The binder covered a surface of helix, strand and loop on the YbaK/aminoacyl-tRNA synthetase-associated domain-containing protein of Paraferrimonas sedimenticola, where aromatic and aliphatic side chains lay alongside polar and basic ones. All structures and binding outcomes here were computed by a predictive model, not measured.

Target sequence: MQHAPLASSRCADVLGVERPGVRLKNLFLRDNYGRQHFILVIPYDKQVDLKALSKQMQLSRLGFASKERLARYLATEPGHLSLLNWWADKQHAVKLWLDESLDPQQIWQCHPFDNRYTALVDPQQRLAFFRALKRQPQVISVPSIRE

Starting minibinder, 91 residues: MKFIFVYDEDPSELAESLLKKADKYIEDIKEEEEPKEEKESQMEAFLIVIKIIFQEALLHMKKNGGSDEEVEKVIEVFKKIYKKVEDVLNQ

Computed backbone of the complex, before any changes:
């Protein structure tokens, strides 16, 4: 069994400068009946309260989707998911949720289909991506367990 | 756009991985009965992602002393991907 390597590399000078951009956590969720699927993008250190989120969004109990569903809907595998995989959702079966706590004016760290790498995606590139898809993510309030 | 590389991996490995993904994606799209406009939107978004990755891979190679031959190989891979996508987008 192969462990996915963690993306950890610096693009900037190490003299007091940390890696630029916001680190993200990308979750692939489904409702309890497996009829709806979602990419949820939150800050890396945040722990989402799925029960509270389910109630907030008026959905059946949300859970993590299987690796088979991840491959089917988003053409990727566990550990490699980022918002960029939304390009693969040709059936428009997956909604993209962005945590409102993410600063839209910041660079975001996204895996470019491979978790060995991290791309720094600025706001203009994200807007161009969504414009090309002719789809818009939904910005939502994401309840946290550790607040 | 910048990449962050974790294991000193050669951008050529990333480029080859993307070529395989592009081949799979293009084959899938050709076989779907989706409207032409939807196929165009998906392929345009995919190209944006490829361009993001390509630009940073080339910058990384330049900063790390990549030879002209190594750079050309990566450019050739991205040109192949671009052409495959453009063939699908061609009316």
């Amino acid at each position: 069994m192969q462990h996915a390597p963690l993306a950890s590399s610096r693009c900037a000078d190490v003299l007091g400068v940390e890696r630029p951009g916001v680190r993200l956590k990308n979750l692939f969720l489904r409702d309890n009946y497996g009829r709806q699927h979602f990419i949820l993008v939150i800050p890396y250190d945040k722990q989402v309260d799925l029960k509270a989120l389910s109630k907030q969004m008026q959905l059946s109990r949300l859970g993590f989707a299987s690796k088979e569903r991840l491959a089917r809907y988003l053409a990727t595998e566990p550990g490699h998911l980022s918002l960029l995989n939304w390009w693969a959702d040709k059936q428009h079966a997956v909604k993209l949720w962005l945590d409102e706590s993410l600063d839209p004016q910041q660079i975001w760290q996204c895996h470019p289909f491979d978790n060995r790498y991290t791309a720094l995606v600025d706001p203009q590139q994200r807007l161009a991506f969504f414009r090309a898809l002719k789809r818009q993510p939904q910005v939502i309030s994401v309840p946290s367990i550790r607040e | 756009m910048k990449f962050i590389f974790v294991y000193d991996e050669d951008p050529s490995e990333l480029a080859e991985s993307l070529l395989k993904k592009a081949d799979k994606y293009i084959e899938d799209i050709k076989e779907e009965e989706e409207p032409k406009e939807e196929k165009e939107s998906q392929m345009e978004a995919f190209l944006i992602v490829i361009k993001i990755i390509f630009q940073e891979a080339l910058l990384h190679m330049k900063k790390n002393g990549g030879s002209d031959e190594e750079v050309e190989k990566v450019i050739e891979v991205f040109k192949k991907i671009y052409k495959k996508v453009e063939d699908v987008l061609n009316q």

Each mutant was made from, and compared with, the baseline, meaning the best design up to that point. Residues belong to the binder unless marked as the target's.

## Mutant 1

F3L/I4L/Y7D altered the N-terminal loop of the starting design, which could not be placed reliably on the target and so had no assignable contacts. The mutant was predicted to bind about on par with the baseline and was set aside. None of the new side chains held a steady target contact, which may explain the result.

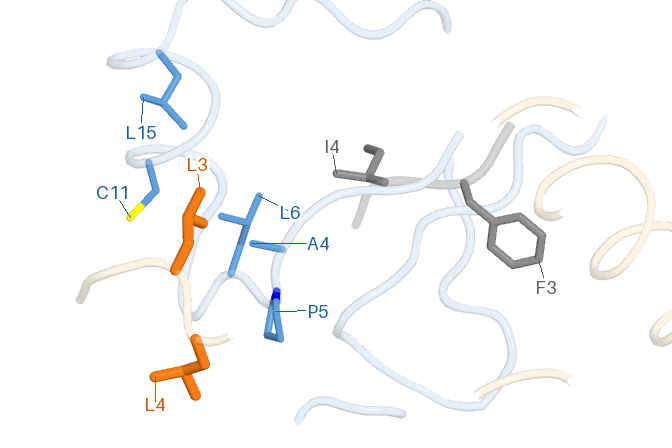
F3L and I4L near target Leu6, Cys11 and Leu15, with the old binder overlaid on the new pose (old side chains gray, new orange, target residues blue). Each close-up shows one of several predicted models, with close polar atoms joined by dashes; the discussion ignores those that don't recur across predictions.

## Mutant 2

E9L replaced a loop glutamate, whose partners were likewise unknown, with a hydrophobic residue. In the model, the mutant behaved much like the baseline and was not kept. Leu9 rested against target Tyr117, apparently to little advantage.

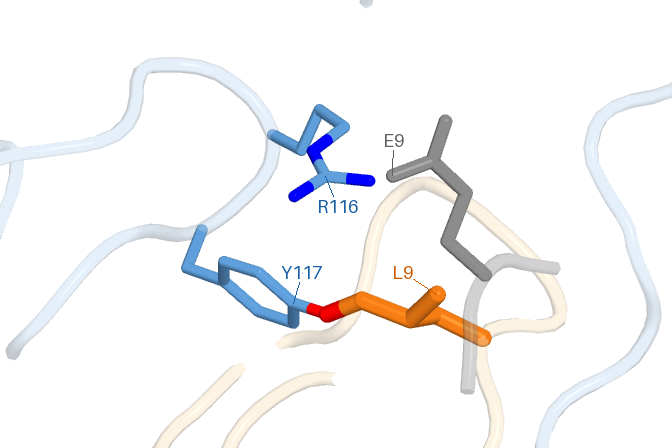
E9L with target Arg116 and Tyr117.

## Mutant 3

K21I/S41D changed one residue in each of the first two helices, neither with a known partner. The mutant was predicted to perform worse than the baseline. Its placement remained uncertain, so no contact explained the decline.

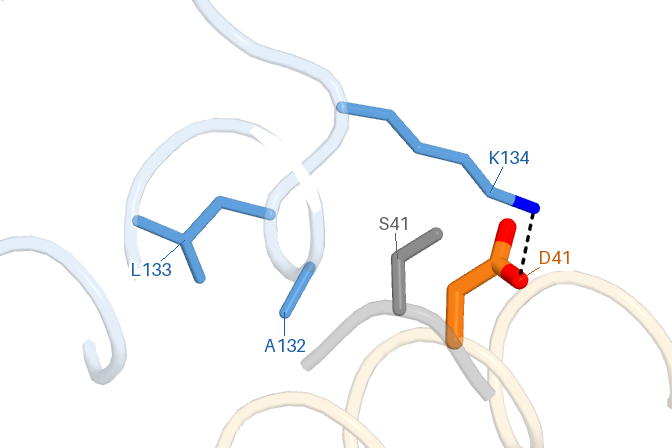
S41D with target Ala132, Leu133 and Lys134.

## Mutant 4

K2Q/D28I/S41T altered the N-terminal loop, first helix and second helix, again without established contacts. Computed affinity fell, and the starting design remained the baseline. No dependable binding arrangement emerged to suggest a cause.

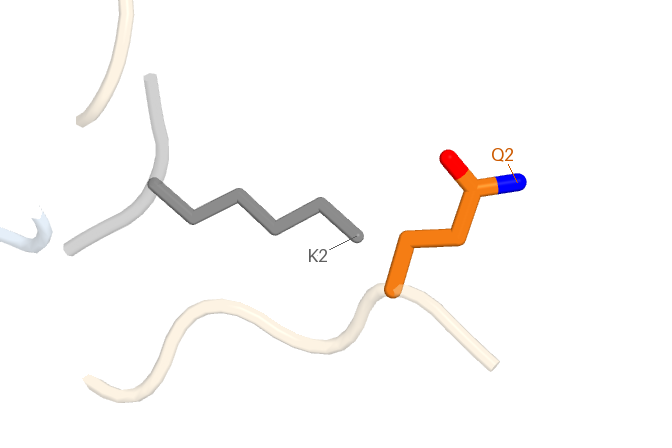
K2Q with the old binder overlaid on the new pose and no target residue near enough to draw.

## Mutant 5

V6P/I29F put proline in the N-terminal loop and phenylalanine in the first helix, at positions with no known partners. According to the model, the pair likely enhanced binding, and it became the baseline. Phe29 lay against target Trp87, while Pro6 grazed target Arg116. Aromatic packing or a stiffer loop could have helped, but the two were not tested separately.

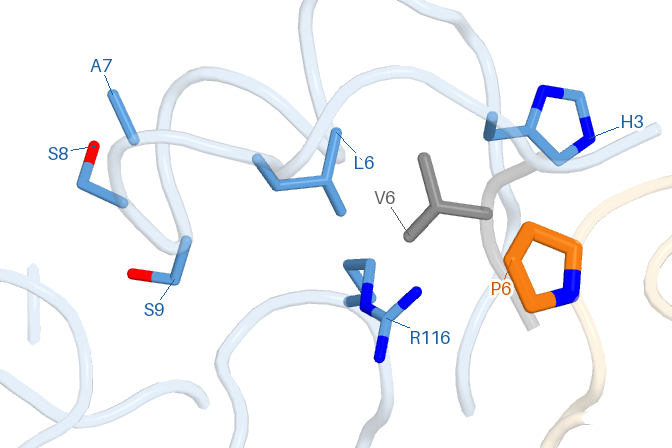
V6P with target His3, Leu6 and Arg116.

## Mutant 6

K21A/E34D shortened Lys21 of the first helix, which touched target Phe113, and loop residue Glu34, which touched target Lys90. The pair was predicted to be detrimental relative to the baseline. The binder could no longer be placed reliably, perhaps because one or both shorter side chains failed to reach their partners.

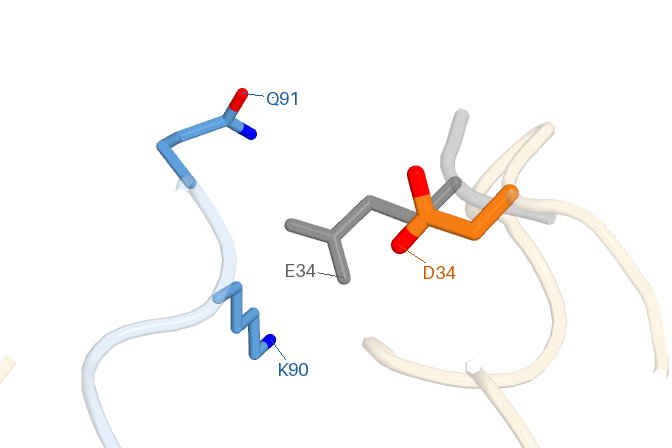
E34D with target Lys90 and Gln91.

## Mutant 7

S41P replaced a second-helix serine that hydrogen-bonded to the backbone of target Ala132 and touched target Leu133. Predicted binding was about level with the baseline, which was retained. In a shifted pose, Pro41 met target Leu133 and Lys134, while Glu38 lost its hydrogen bond to target His92 and Glu44 its packing against target Ala132. The new packing may have offset these losses.

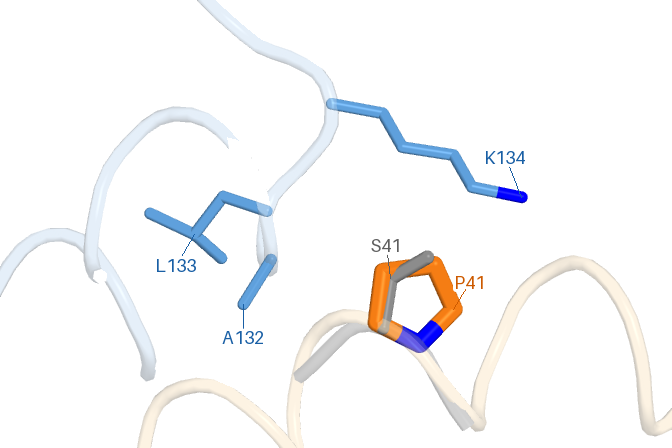
S41P with target Ala132, Leu133 and Lys134.

## Mutant 8

F46Y added a hydroxyl to a second-helix ring lying against target Trp87 and Phe113. The mutant was modelled as an improved binder and became the baseline. Tyr46 kept both partners, and the pose shifted, bringing Ile4 onto target Ala119 and Tyr7 onto target Arg10. The hydroxyl had no identified hydrogen-bond partner on the target, so its benefit may have come through this repositioning.

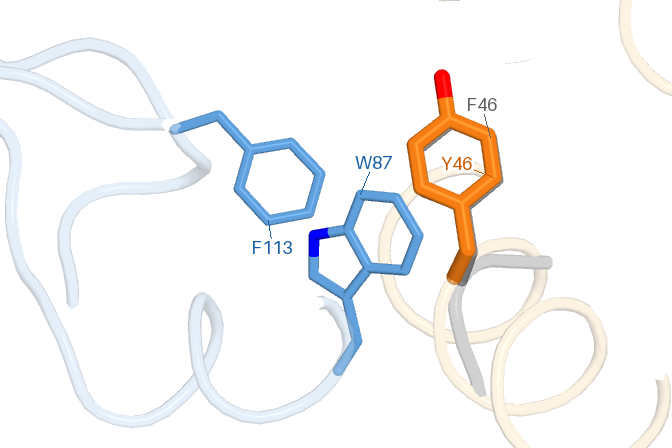
F46Y with target Trp87 and Phe113.

## Mutant 9

K2M/A45G changed loop residue Lys2, which touched target Leu120, and second-helix Ala45, which sat against target Phe129 and Leu133. The mutant performed worse than the baseline in the prediction. Met2 moved to target Val17, and Gly45 only brushed the surface. Gln55 gained a hydrogen bond to target Gln125, but Gln42 lost one to target Trp87, and the new Ile4 and Tyr7 contacts disappeared. Glycine plausibly cost both packing and helix stability, although its effect was not isolated.

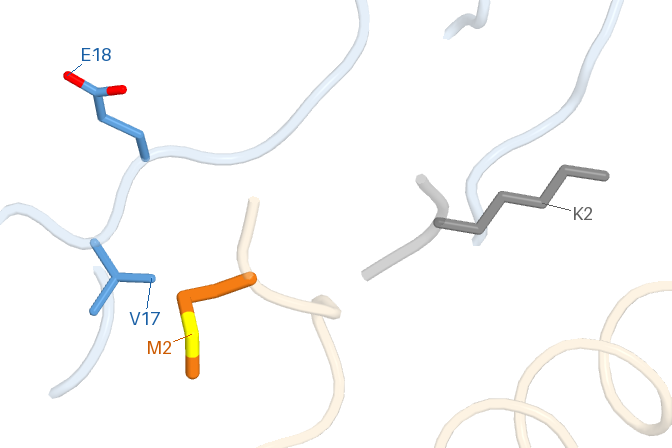
K2M near target Val17 and Glu18, with the old binder overlaid on the new pose.

## Mutant 10

M1R/Y46V replaced Met1, which had no steady partner, and Tyr46, which lay against target Trp87 and Phe113. Predicted affinity fell far below the baseline. Arg1 grazed target Asn115, and Val46 still touched both target rings, but the pose shifted, separating Ile4 from target Ala119 and Tyr7 from target Arg10. Valine, small and less suited to helices, was probably a poor substitute for a broad ring, though Arg1 may have contributed.

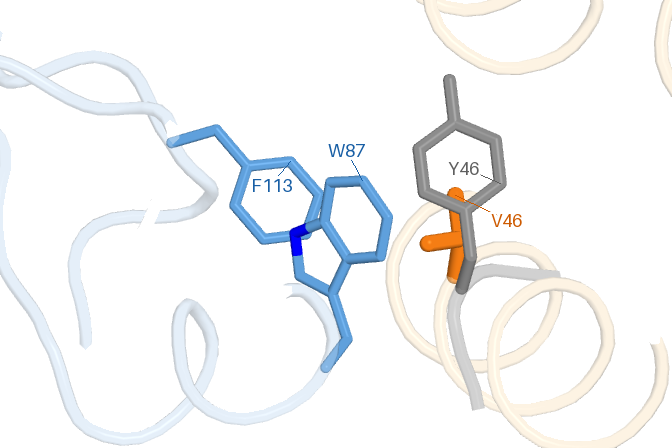
Y46V with target Trp87 and Phe113.

## Mutant 11

Q42L/V49A altered the second helix, where Gln42 hydrogen-bonded to the backbone of target Trp87 and touched target Lys90, and Val49 met target Leu84, Phe113 and Phe129. The model indicated that the pair likely diminished binding. Leu42 touched the same neighbours without the hydrogen bond, and Ala49 no longer reached target Phe129. The pose shifted, drawing the first helix toward target Phe113 and Asp114, but those gains apparently failed to cover the losses here and elsewhere.

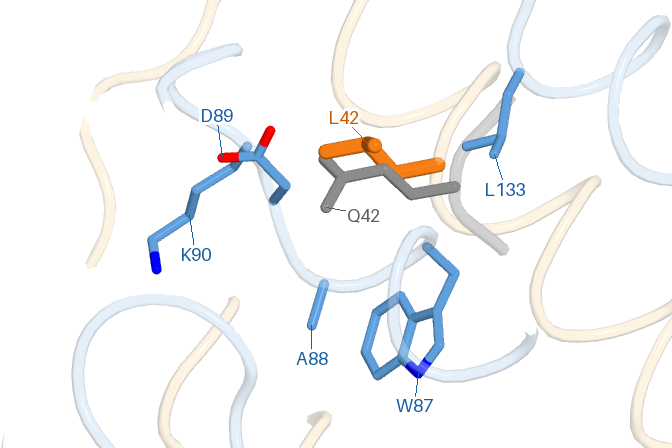
Q42L with target Trp87, Lys90 and Leu133.

## Mutant 12

L14A/Y46F trimmed first-helix Leu14, which touched target Tyr117, and removed the hydroxyl from the ring facing target Trp87 and Phe113. The pair was predicted to be roughly neutral and was not kept. Both positions retained their partners. Tyr7 left target Arg10, while Pro6 and Leu18 reached target Tyr117 and Ser17 hydrogen-bonded to target Arg116. These additions may have compensated for reversing F46Y.

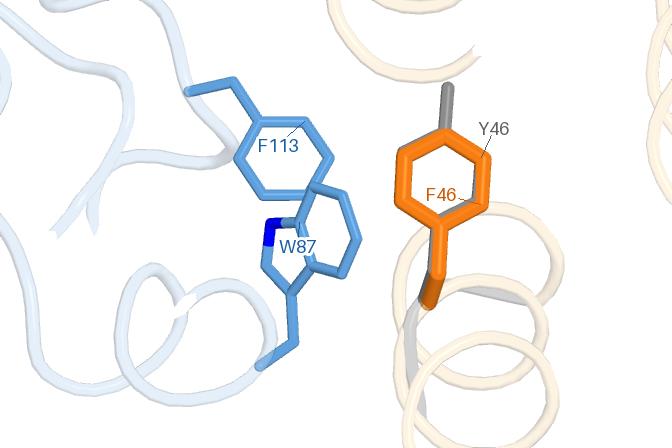
Y46F with target Trp87 and Phe113.

## Mutant 13

Y25Q/E32D/V49I changed first-helix Tyr25, which touched target Trp87; loop residue Glu32, salt-bridged to target Lys90; and Val49, which met target Leu84, Phe113 and Phe129. The mutant was predicted to be superior and became the baseline. Gln25 and Asp32 kept their partners, while Ile49 additionally reached target Trp87 and Pro112. In the shifted pose, Pro6 lay against target Arg116 and Tyr117, and Glu34 hydrogen-bonded to target Gln91. Isoleucine may have filled the hydrophobic patch better, but no replacement could be credited alone.

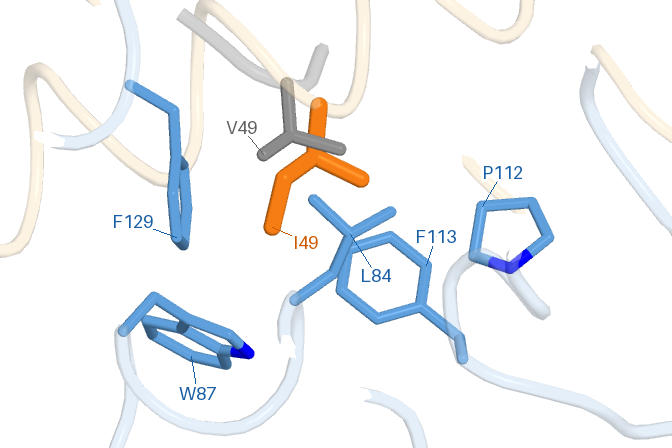
V49I with target Leu84, Trp87, Pro112, Phe113 and Phe129.

## Mutant 14

E9Q/Q42I replaced Glu9, salt-bridged to target Arg116 and hydrogen-bonded to target Tyr117, and Gln42, hydrogen-bonded to the backbone of target Trp87. The mutant was modelled as a compromised binder. The pose shifted, with Gln9 still bonded to target Tyr117 and Ile42 against target Trp87 and Lys90. Loss of the salt bridge, the backbone hydrogen bond or both probably explained the decline.

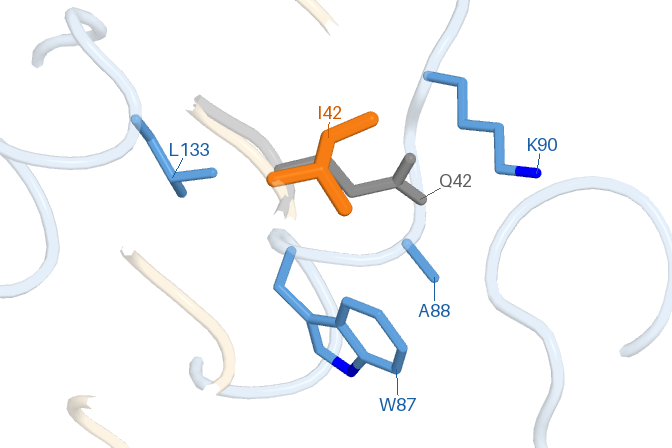
Q42I with target Trp87, Lys90 and Leu133.

## Mutant 15

E56W replaced second-helix Glu56, which formed a salt bridge with target Arg19, touched target Ala119 and hydrogen-bonded to the backbone of target Leu120. The mutant was expected to perform worse than the baseline. Trp56 rested on target Leu120 without either polar interaction, and a shift took Pro6 off target Arg116. The bulky ring was probably ill suited to a site offering a backbone hydrogen bond.

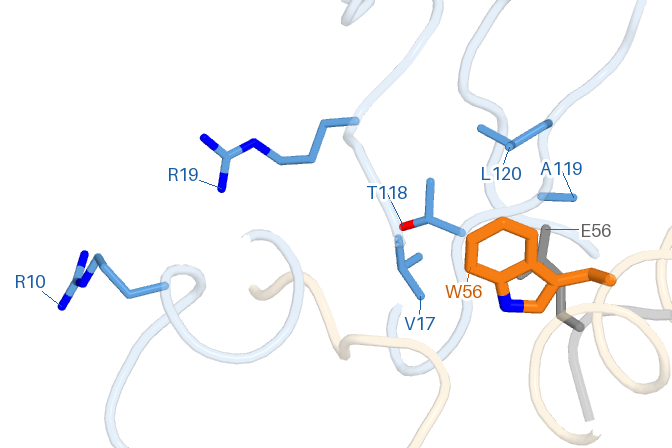
E56W with target Arg19, Ala119 and Leu120.

## Mutant 16

E44D/E56F shortened second-helix Glu44, which grazed target Ala132, and again replaced Glu56, the partner of target Arg19, Ala119 and Leu120. Computed affinity dropped. Asp44 remained peripheral, and Phe56 only brushed target Thr118. The shifted pose brought Phe29 onto target Trp87 and Lys21 into a salt bridge with target Asp114, but also near the like-charged target Arg116. Lost polar bonding at position 56 was again a plausible cause.

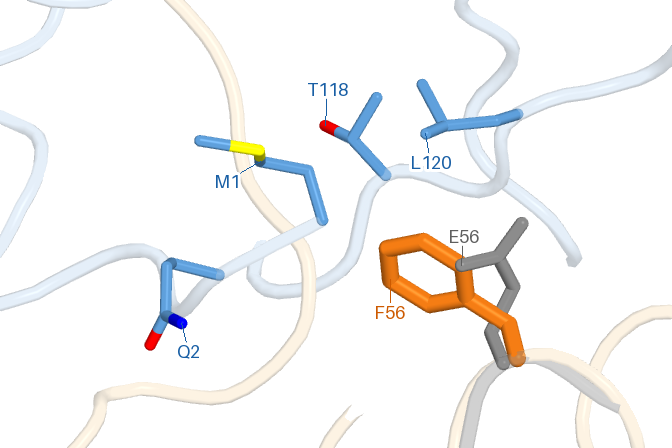
E56F near target Thr118 and Leu120, with the old binder overlaid on the new pose.

## Mutant 17

E44K/E56Q reversed the charge beside target Ala132 and neutralised the glutamate bonded to target Arg19 and Leu120. By the model's account, the pair likely enhanced binding, and it became the baseline. Lys44 stayed peripheral, while Gln56 lost the salt bridge but kept the backbone hydrogen bond and lay against target Ala119 and Leu120. The pose shifted, bringing Phe29 onto target Trp87 at the cost of some packing by Ile4, Pro6 and Gln42. The hydrogen bond thus seemed more important than the charge at position 56, although either replacement could have produced the gain.

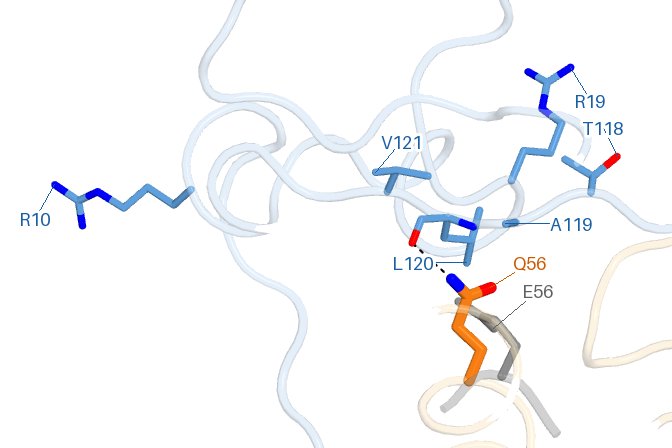
E56Q with target Arg19, Ala119 and Leu120.

## Mutant 18

E9I/Q42E/Q55S replaced Glu9, salt-bridged to target Arg116, and Gln42 and Gln55, hydrogen-bonded to target Trp87 and Gln125 respectively. The combination was predicted to be detrimental. Ile9 touched target Tyr117, Glu42 formed a salt bridge with target Lys90, and Ser55 scarcely reached target Gln125. As the pose shifted, Ile4 and Glu37 gained contacts while Phe29, Glu34 and Glu38 lost some. Glutamate cannot donate a hydrogen bond as glutamine does, and the new interactions apparently did not make up for those lost.

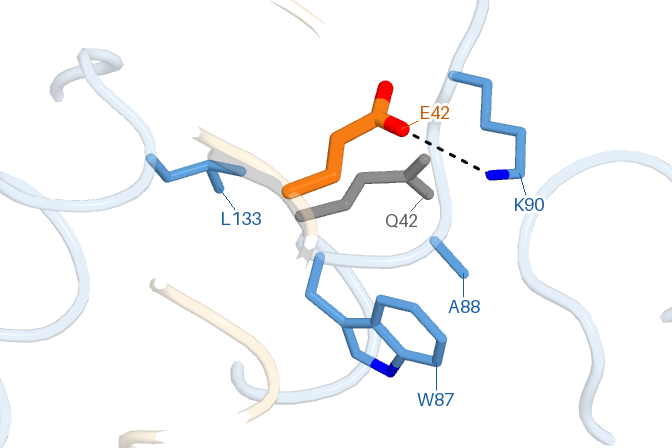
Q42E with target Trp87, Lys90 and Leu133.

## The resulting design

The best design was mutant 17, carrying V6P/Y25Q/I29F/E32D/E44K/F46Y/V49I/E56Q. It was predicted to bind far better than the starting design, with a confidently modelled interface.

Final sequence: MKFIFPYDEDPSELAESLLKKADKQIEDFKEDEEPKEEKESQMKAYLIIIKIIFQQALLHMKKNGGSDEEVEKVIEVFKKIYKKVEDVLNQ

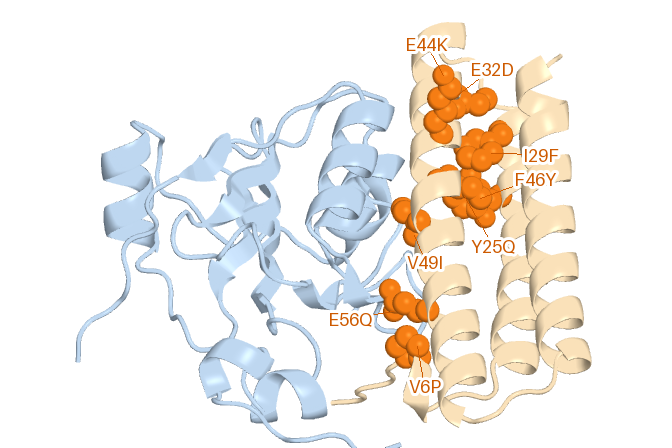
The final complex, with the target pale blue, the binder pale orange and side chains that differ from the start as orange spheres.

The predictions favored a hydrophobic face on the second helix, laid across target Leu84, Trp87, Pro112, Phe113, Phe129 and Leu133. They preferred an aromatic ring at position 46, with tyrosine ahead in the only isolated comparison. Combined replacements pointed less firmly to isoleucine at 49 and alanine at 45. Ile48, Ile50, Ile52 and Ile53 completed this face, while Gln25 and Phe29 met target Trp87 from the first helix.

Around this core, the favored design placed glutamines at 42 and 56 to hydrogen-bond with the target backbone, and another at 55 to reach target Gln125. Acidic residues faced basic target loops, with Glu9 at target Arg116 and Asp32 and Glu34 at target Lys90. The predictions disfavored large aromatics at 56 and, on the evidence of combined replacements, smaller side chains in the core at 45, 46 or 49 and loss of the amide at 42.